The target is a host attachment protein from Rhodobacterales, possibly a single domain of it: MKQLVTWIVLANSREVSLAENRGPGKGVHLVEGQTWQAEPVELPRDEAGVGHSIAGPGKSAVEQKDPQHKAEMGLAKEVCDALAKAFTAKKFDRLILVAGPKMLGLLRSKIDDSLVPAIAGEIAKDLSAQPMDALERQIGEVIAV

The starting design is a 93-residue minibinder: MRRRRREEIKRKYRRRLRTLLSYLNDPNFNPELFRFRIKWLIDMVAFEIEEDEDDDEELREFLEELLEYLQPIYEEFSTDEFDFRVFRVYRRQ

A model of the two together, with the target as the first chain:
């Protein structure tokens, strides 16, 4: 009996990695060589951070977040393009998205229509730093691991 | 906002709504998965509204109408006592 292959996207604002489950009882394992990083975002190096008090914290945060937001959008797009290619190549059958709320929204917005039926679940938490056994427990609430 | 971008977004959501509703006729229908997919689409639409930098009023109205359509369906699915057959009668259109 052929088991479904489930890919788990583990994302934070700077980096995305993949984990995989190959069927019930097979556990969850990282997929080597499938990682993506956001473009580096350089903040002003002089006393620009000090200027945040004069321009207001919101303006300083907006300037940092605008370049950061573009980097996150690019990261999400790059990952979703790779997922669509891998799905067409039959590398996986089901997809689980794991990311904090903002990155999750970006991933959803970039997901190709062909992948939508393959989405089996989401976890609106950044679990990218979690050990694998904790991740397995969380994923086990969505599919049989 | 340019009319082409608005129409592309509207087409995307019409396709995704059509796909969602097609699950009601799937012989392997799974109510829990359907509930997830309703929520998924709701969250997508809400995010699209938040990301609208152009303040396109026509697009916003379309998205808000879509939310008004989806929210009651999702809320009815969230109760323990909801009978999915009753839902199908209400949403056959």
């Amino acid at each position: 009996m052929k088991q479904l292959v489930t890919w788990i996207v583990l994302a934070n604002s700077r980096e995305v990695s993949l984990a995989e489950n190959r069927g019930p009882g097979k556990g969850v394992h990282l997929v080597e060589g499938q990682t993506w990083q956001a473009e580096p975002v350089e903040l002003p190096r002089d006393e620009a951070g000090v200027g945040h008090s004069i321009a207001g914290p919101g303006k300083s945060a907006v300037e940092q977040k605008d370049p950061q937001h573009k980097a996150e959008m690019g990261l999400a797009k790059e990952v979703c393009d790779a997922l669509a290619k891998a799905f067409t190549a039959k590398k996986f059958d089901r997809l689980i998205l794991v990311a904090g709320p903002k990155m999750l929204g970006l991933l959803r917005s970039k997901i190709d229509d062909s992948l939508v039926p393959a989405i089996a679940g989401e976890i609106a938490k950044d679990l990218s730093a979690q050990p694998m056994d904790a991740l397995e427990r969380q994923i086990g609430e969505v599919i049989a691991v | 906002m340019r009319r082409r971008r608005r129409e592309e977004i509207k087409r995307k959501y019409r396709r995704r709504l059509r796909t969602l509703l097609s699950y009601l006729n799937d012989p392997n229908f799974n109510p829990e998965l359907f509930r997830f997919r309703i929520k998924w689409l709701i969250d997508m639409v809400a995010f699209e509204i938040e990301e609208d930098e152009d303040d396109d009023e026509e697009l916003r109205e379309f998205l808000e109408e879509l939310l008004e359509y989806l929210q009651p369906i999702y809320e009815e699915f969230s109760t323990d006592e909801f009978d999915f057959r009753v839902f199908r009668v209400y949403r056959r259109q």

The site runs from the target's helical residues H69, G105, L106, R108, S109, D113, V116 and P117 to loop residues I111, I119 and A120 and strand residues G121 and E122. The binder meets it with its first two helices. Every structure and binding verdict here comes from computation, not from experiment.

## Round 1: positions 36 and 40

Would F36->W + W40->K be expected to raise or lower binding relative to the starting design?

Prediction: Lower it, most likely by a lot. Both residues sit on the binder's second helix, where F36 lies against the target's I119, A120, G121 and E122. W40 rests on target R108, V116, I119 and E122, and hydrogen-bonds to E122. The variant has no reliable modelled pose. Extra bulk at 36 or a charge replacing the ring at 40 could be responsible. The start remains the working design, the best so far.

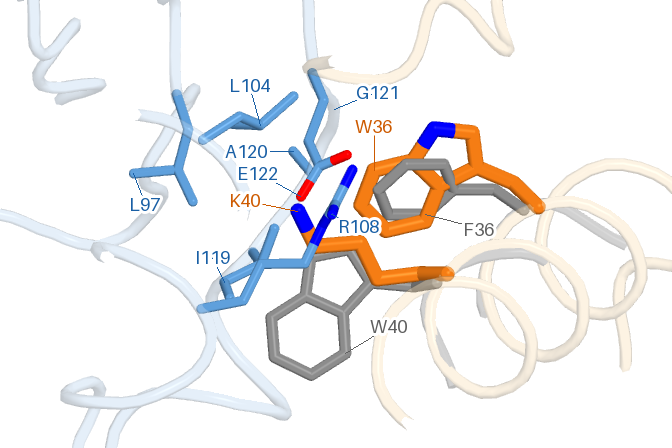
F36->W + W40->K overlaid on the earlier pose near target R108 and I119 to E122, with old side chains gray, new ones orange and target residues blue. In every panel, a dashed line is a polar contact in that particular model; only those that persist from model to model count as bonds in the text.

## Round 2: positions 23 and 43

Should Y23->F + D43->M be carried forward?

Prediction: No; the pair seems to undermine binding. Binder Y23, on the first helix, only grazes target P117, while D43, on the second, forms a salt bridge with target R108. Methionine cannot pair with that charge, which is a plausible cause. However, the variant's placement is uncertain and neither edit is tested alone.

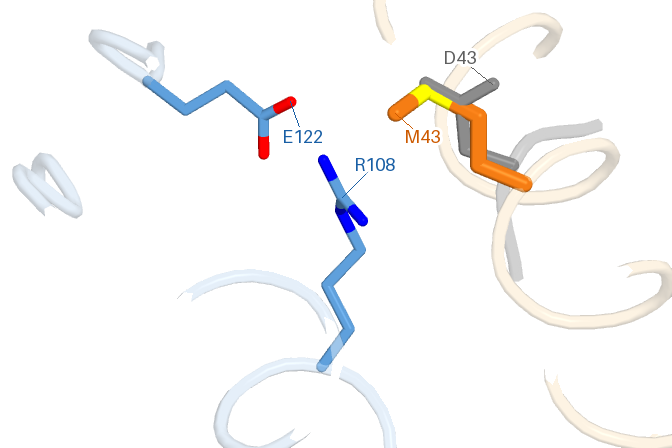
D43->M beside target R108 and E122.

## Round 3: position 15

Suppose someone swaps in R15->H. Is that an upgrade for binding?

Prediction: No, a downgrade. From the binder's first helix, R15 makes a salt bridge with target D113. Histidine is shorter and mostly uncharged at neutral pH, so it probably cannot maintain that pairing, though no dependable pose emerges to show this.

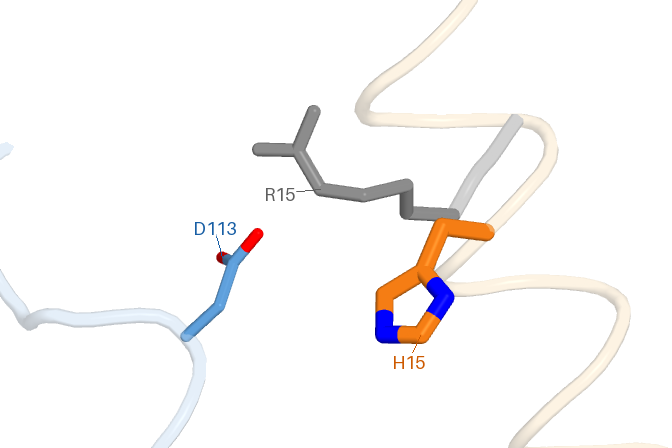
R15->H beside target D113.

## Round 4: positions 23 and 47

Is the Y23->W + F47->I variant a stronger binder?

Prediction: No, it is much weaker. Binder F47, on the second helix, covers target G105 and L106. Glycine has no side chain and leaves a surface that a flat ring can lie against, which branched isoleucine may match poorly. Tryptophan also adds bulk near target P117. With the binder's position unresolved, either edit could be at fault.

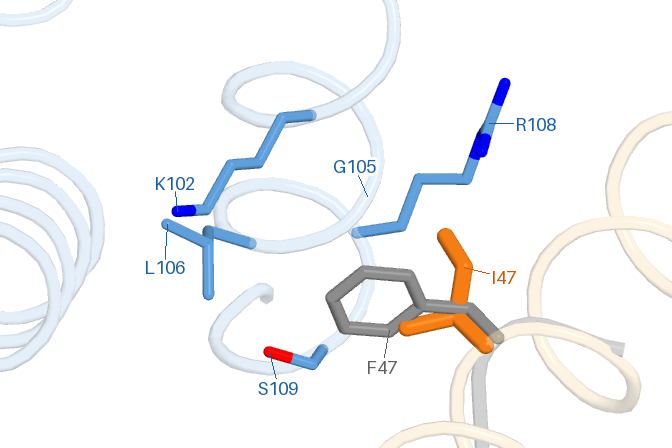
F47->I overlaid on the earlier pose, near target G105, L106 and S109.

## Round 5: position 47

Relative to the working design, is F47->S likely to raise or lower binding?

Prediction: Lower it sharply, most likely. This time the ring over target G105 and L106 is the only thing changed, and the model no longer places the binder with confidence. Small, polar serine presumably leaves that patch uncovered.

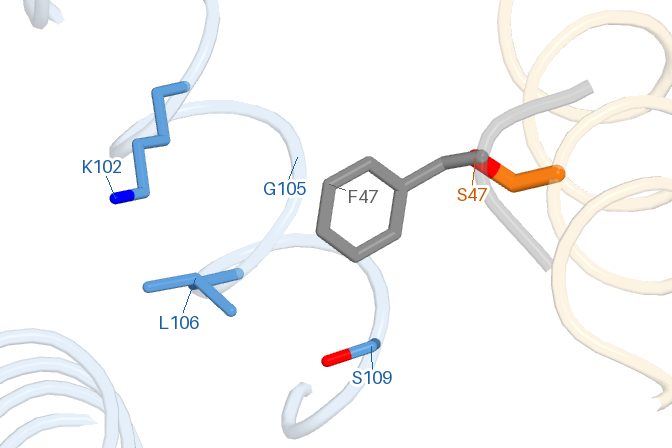
F47->S near target K102, G105, L106 and S109.

## Round 6: positions 23, 33 and 37

Does Y23->H + L33->Q + R37->K belong in the next design?

Prediction: No; the set appears to weaken binding. Binder R37, on the second helix, leans on target P117 and hydrogen-bonds to its backbone. Nearby L33 has no lasting target contact, and Y23 only brushes P117. Lysine keeps the charge but may miss the backbone bond that arginine's broader tip reaches. No trustworthy pose is available, and the edits cannot be judged separately.

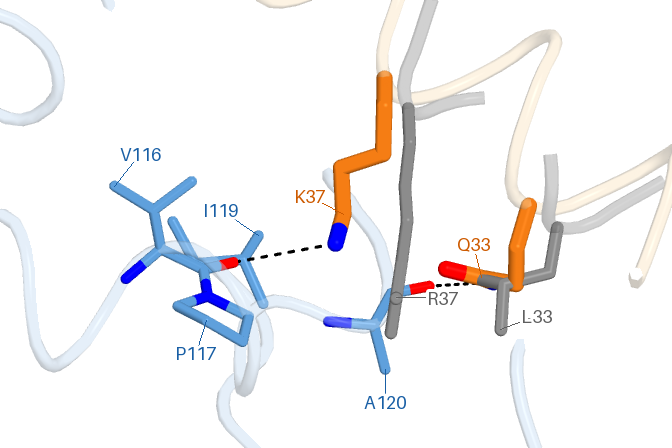
R37->K + L33->Q near target V116, P117, I119 and A120.

## Round 7: position 51

Would swapping in E51->L be an upgrade?

Prediction: No, it is a step down for binding. Binder E51, farther along the second helix, hydrogen-bonds to target H69. Leucine's side chain cannot form such a bond. The variant's pose is uncertain, but the result suggests that this edge of the site favors a polar partner.

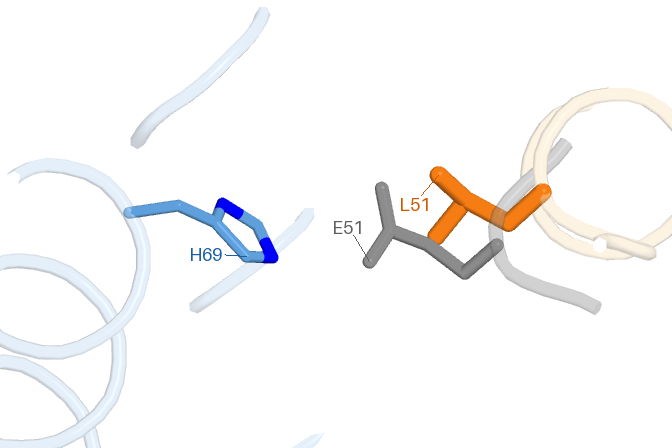
E51->L beside target H69.

## Round 8: position 36

Does the F36->L variant bind more strongly?

Prediction: No, far more weakly. Leucine keeps the position hydrophobic, yet no convincing pose is found. The target stretch from I119 to E122 includes the small A120 and G121, and phenylalanine's flat face probably fits that shallow surface in a way leucine cannot.

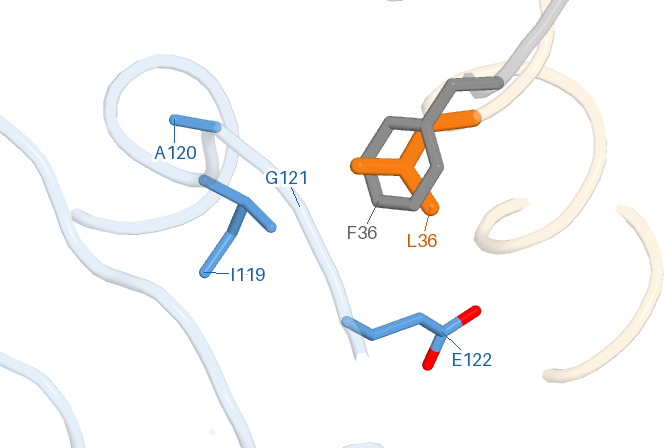
F36->L against target I119, A120, G121 and E122.

## Round 9: positions 15 and 40

Which way would R15->K + W40->E be expected to move binding?

Prediction: Down, most likely a long way. Binder K15 could in principle still pair with target D113. E40, however, removes the ring from target V116 and I119 and brings a negative charge near target E122. That looks like the larger disturbance, although the edits come together and yield no firm pose.

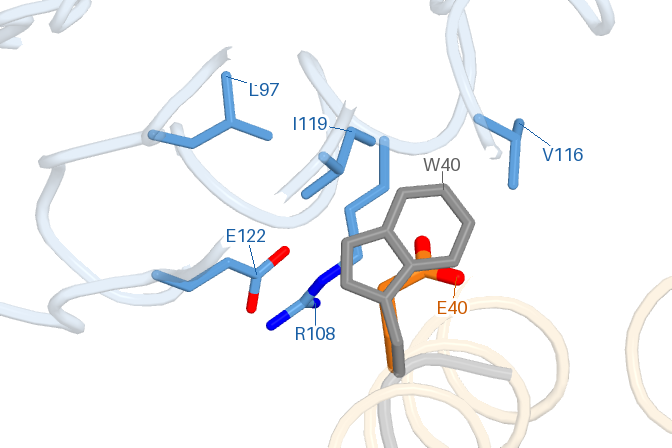
W40->E overlaid on the earlier pose, among target R108, V116, I119 and E122.

## Round 10: position 12

Should K12->M be taken into further rounds?

Prediction: Yes; it seems to boost binding greatly. At this spot on the binder's first helix, lysine and methionine alike only skim target S109 and D113. Elsewhere, binder W40 gains contact with target I111. The packing may settle a little differently, but the contacts do not explain so large a gain. The M12 variant becomes the working design.

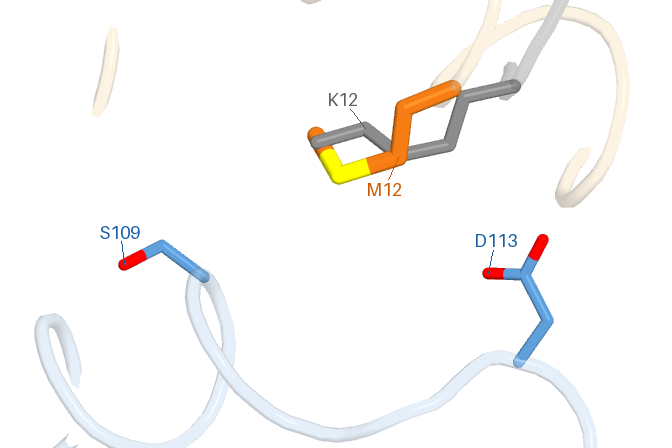
K12->M near target S109 and D113.

## Round 11: position 86

Suppose V86->I goes in. Does binding get an upgrade?

Prediction: No, more of a wash. Position 86 is on the binder's fourth helix, and neither valine nor the slightly larger isoleucine keeps in touch with the target. The modelled pose moves, but the working design retains V86.

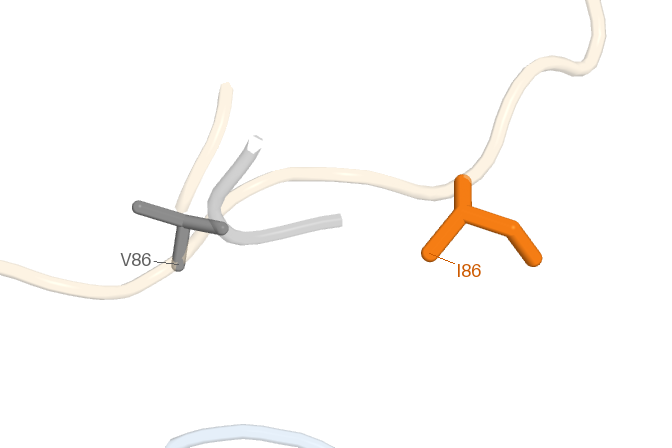
V86->I with the old binder overlaid on the new pose and no target residue close enough to draw.

## Round 12: positions 40 and 51

Is W40->H + E51->L a stronger binder than the working design?

Prediction: No, a much weaker one. Histidine is smaller and more polar than binder W40, which spans target R108, I111, V116, I119 and E122. Leucine again gives up the hydrogen bond to target H69. E51->L is already unfavorable alone in round 7, so histidine's share is unclear, especially without a credible pose.

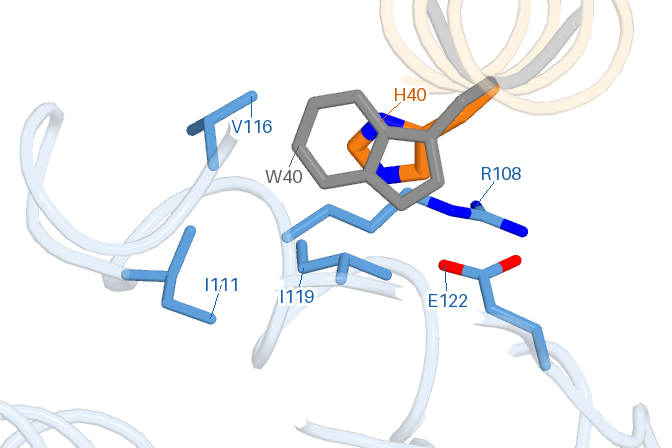
W40->H overlaid on the earlier pose, among target R108, I111, V116, I119 and E122.

## Round 13: positions 40 and 91

Would W40->F + R91->L be expected to raise or lower binding?

Prediction: Neither; binding likely stays about the same. Binder F40 still rests on target R108, I119 and E122, but loses I111, V116 and the hydrogen bond to E122. Position 91, on the fourth helix, has no steady target contact either way.

As the pose shifts, binder D43 presses against target R108 but nears the like-charged E122, and binder R16 loses a hydrogen bond to the R108 backbone. A large, nonpolar ring at 40 therefore seems sufficient even without tryptophan's hydrogen bond. Neither edit is kept from this round.

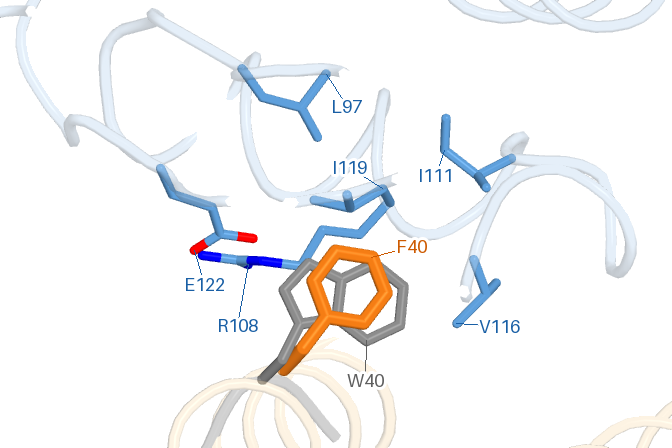
W40->F among target R108, I111, V116, I119 and E122.

## Round 14: positions 23 and 47

Is Y23->F + F47->L worth carrying forward?

Prediction: No; it seems to damage binding badly. In a shifted pose, binder F23 settles on target P117, which Y23 does not steadily touch in the working design. L47, meanwhile, loses target L106 and hardly reaches G105. The edits are not separated, but the thinner coverage agrees with the serine and isoleucine variants in suggesting that this patch needs the ring.

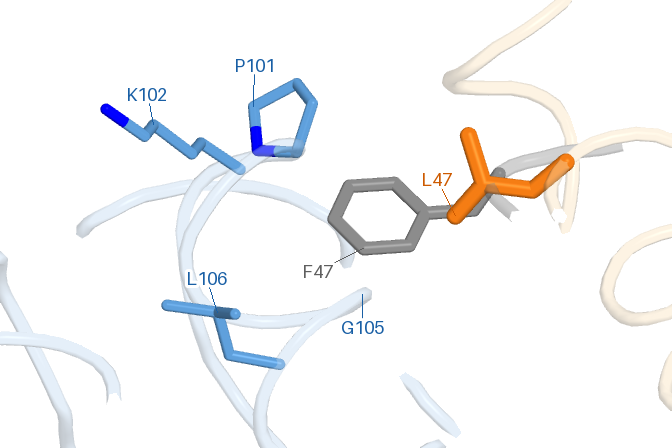
F47->L near target K102, G105 and L106.

## Round 15: positions 40, 44 and 52

Suppose someone makes W40->F + M44->A + D52->Y. Is that an upgrade?

Prediction: Yes, an upgrade for binding. All sit on the binder's second helix. F40 contacts target R108, V116, I119 and E122, giving up I111 and the hydrogen bond. A44 touches target R108 as methionine does, and position 52 makes no sustained contact before or after.

The pose changes, and binder E48 gains a hydrogen bond to target S109. Binder D43 lies against R108, though close to E122, while binder R16 leaves target V116. Smaller side chains may let the helix seat differently, but no single edit can be credited. All three enter the working design.

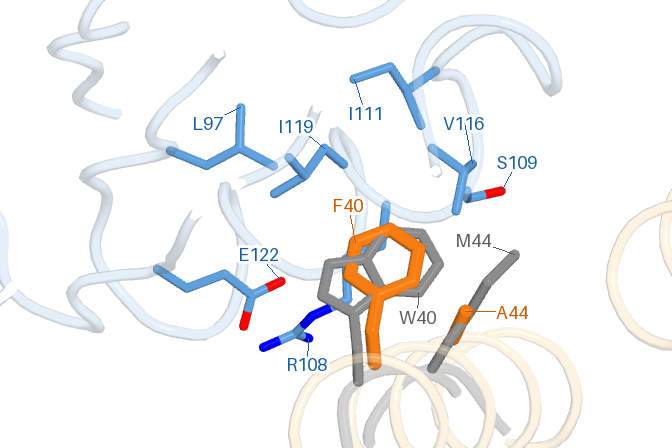
W40->F + M44->A near target R108, S109, V116, I119 and E122.

## Round 16: positions 1 and 12

Is the M1->S + M12->K variant a stronger binder?

Prediction: Yes, stronger. Position 1, at the binder's looped end, has no regular target contact with either residue. The restored K12 now hydrogen-bonds to the backbone of target S109, which M12 only skims, and binder F47 also reaches S109. Methionine is favored in round 10, so the value of lysine may depend on the changed pose, and a contribution from S1 cannot be excluded. Both edits are kept.

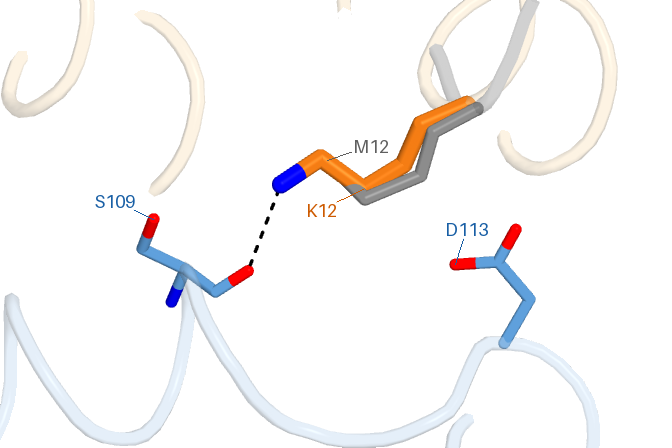
M12->K near target S109 and D113.

## The resulting design

The best design overall is the round 16 variant: SRRRRREEIKRKYRRRLRTLLSYLNDPNFNPELFRFRIKFLIDAVAFEIEEYEDDDEELREFLEELLEYLQPIYEEFSTDEFDFRVFRVYRRQ

It differs from the start by M1->S + W40->F + M44->A + D52->Y. It is predicted to bind far better, and its interface is modelled with confidence.

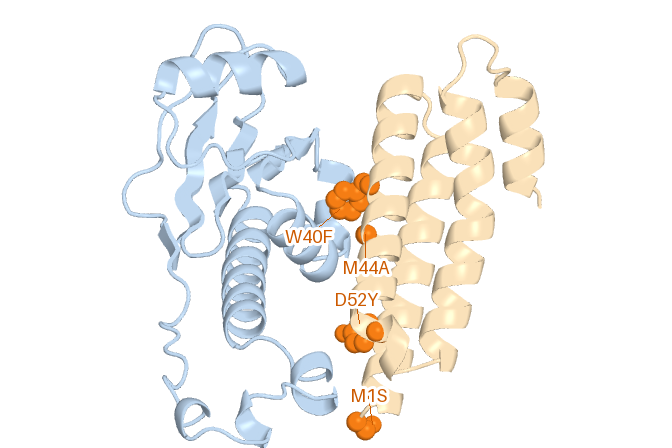
The whole final complex, with the target pale blue, the binder pale orange and side chains that differ from the start as orange spheres.

## What does this target want from a binder?

The predictions favor three aromatic side chains along the binder's second helix: phenylalanine at 36 over target I119 to E122, phenylalanine or tryptophan at 40 among target R108, V116 and I119, and phenylalanine at 47 over target G105 and L106.

Around them, the favored designs keep polar partners. Binder R15 and R16 pair with target D113, D43 with R108, and E51 with H69, while R37 bonds to the P117 backbone. Of these, only R15 and E51 are tested by single edits. In the final pose, binder K12 and E48 bond to target S109, and alanine suffices at 44, although the best choice at 12 appears to depend on context.

The predictions argue against replacing the rings at 36 and 47 with leucine or other smaller side chains, and against removing the partners of D113 and H69. Variants with a charged or small polar residue at 40 also fare poorly, though always alongside another edit.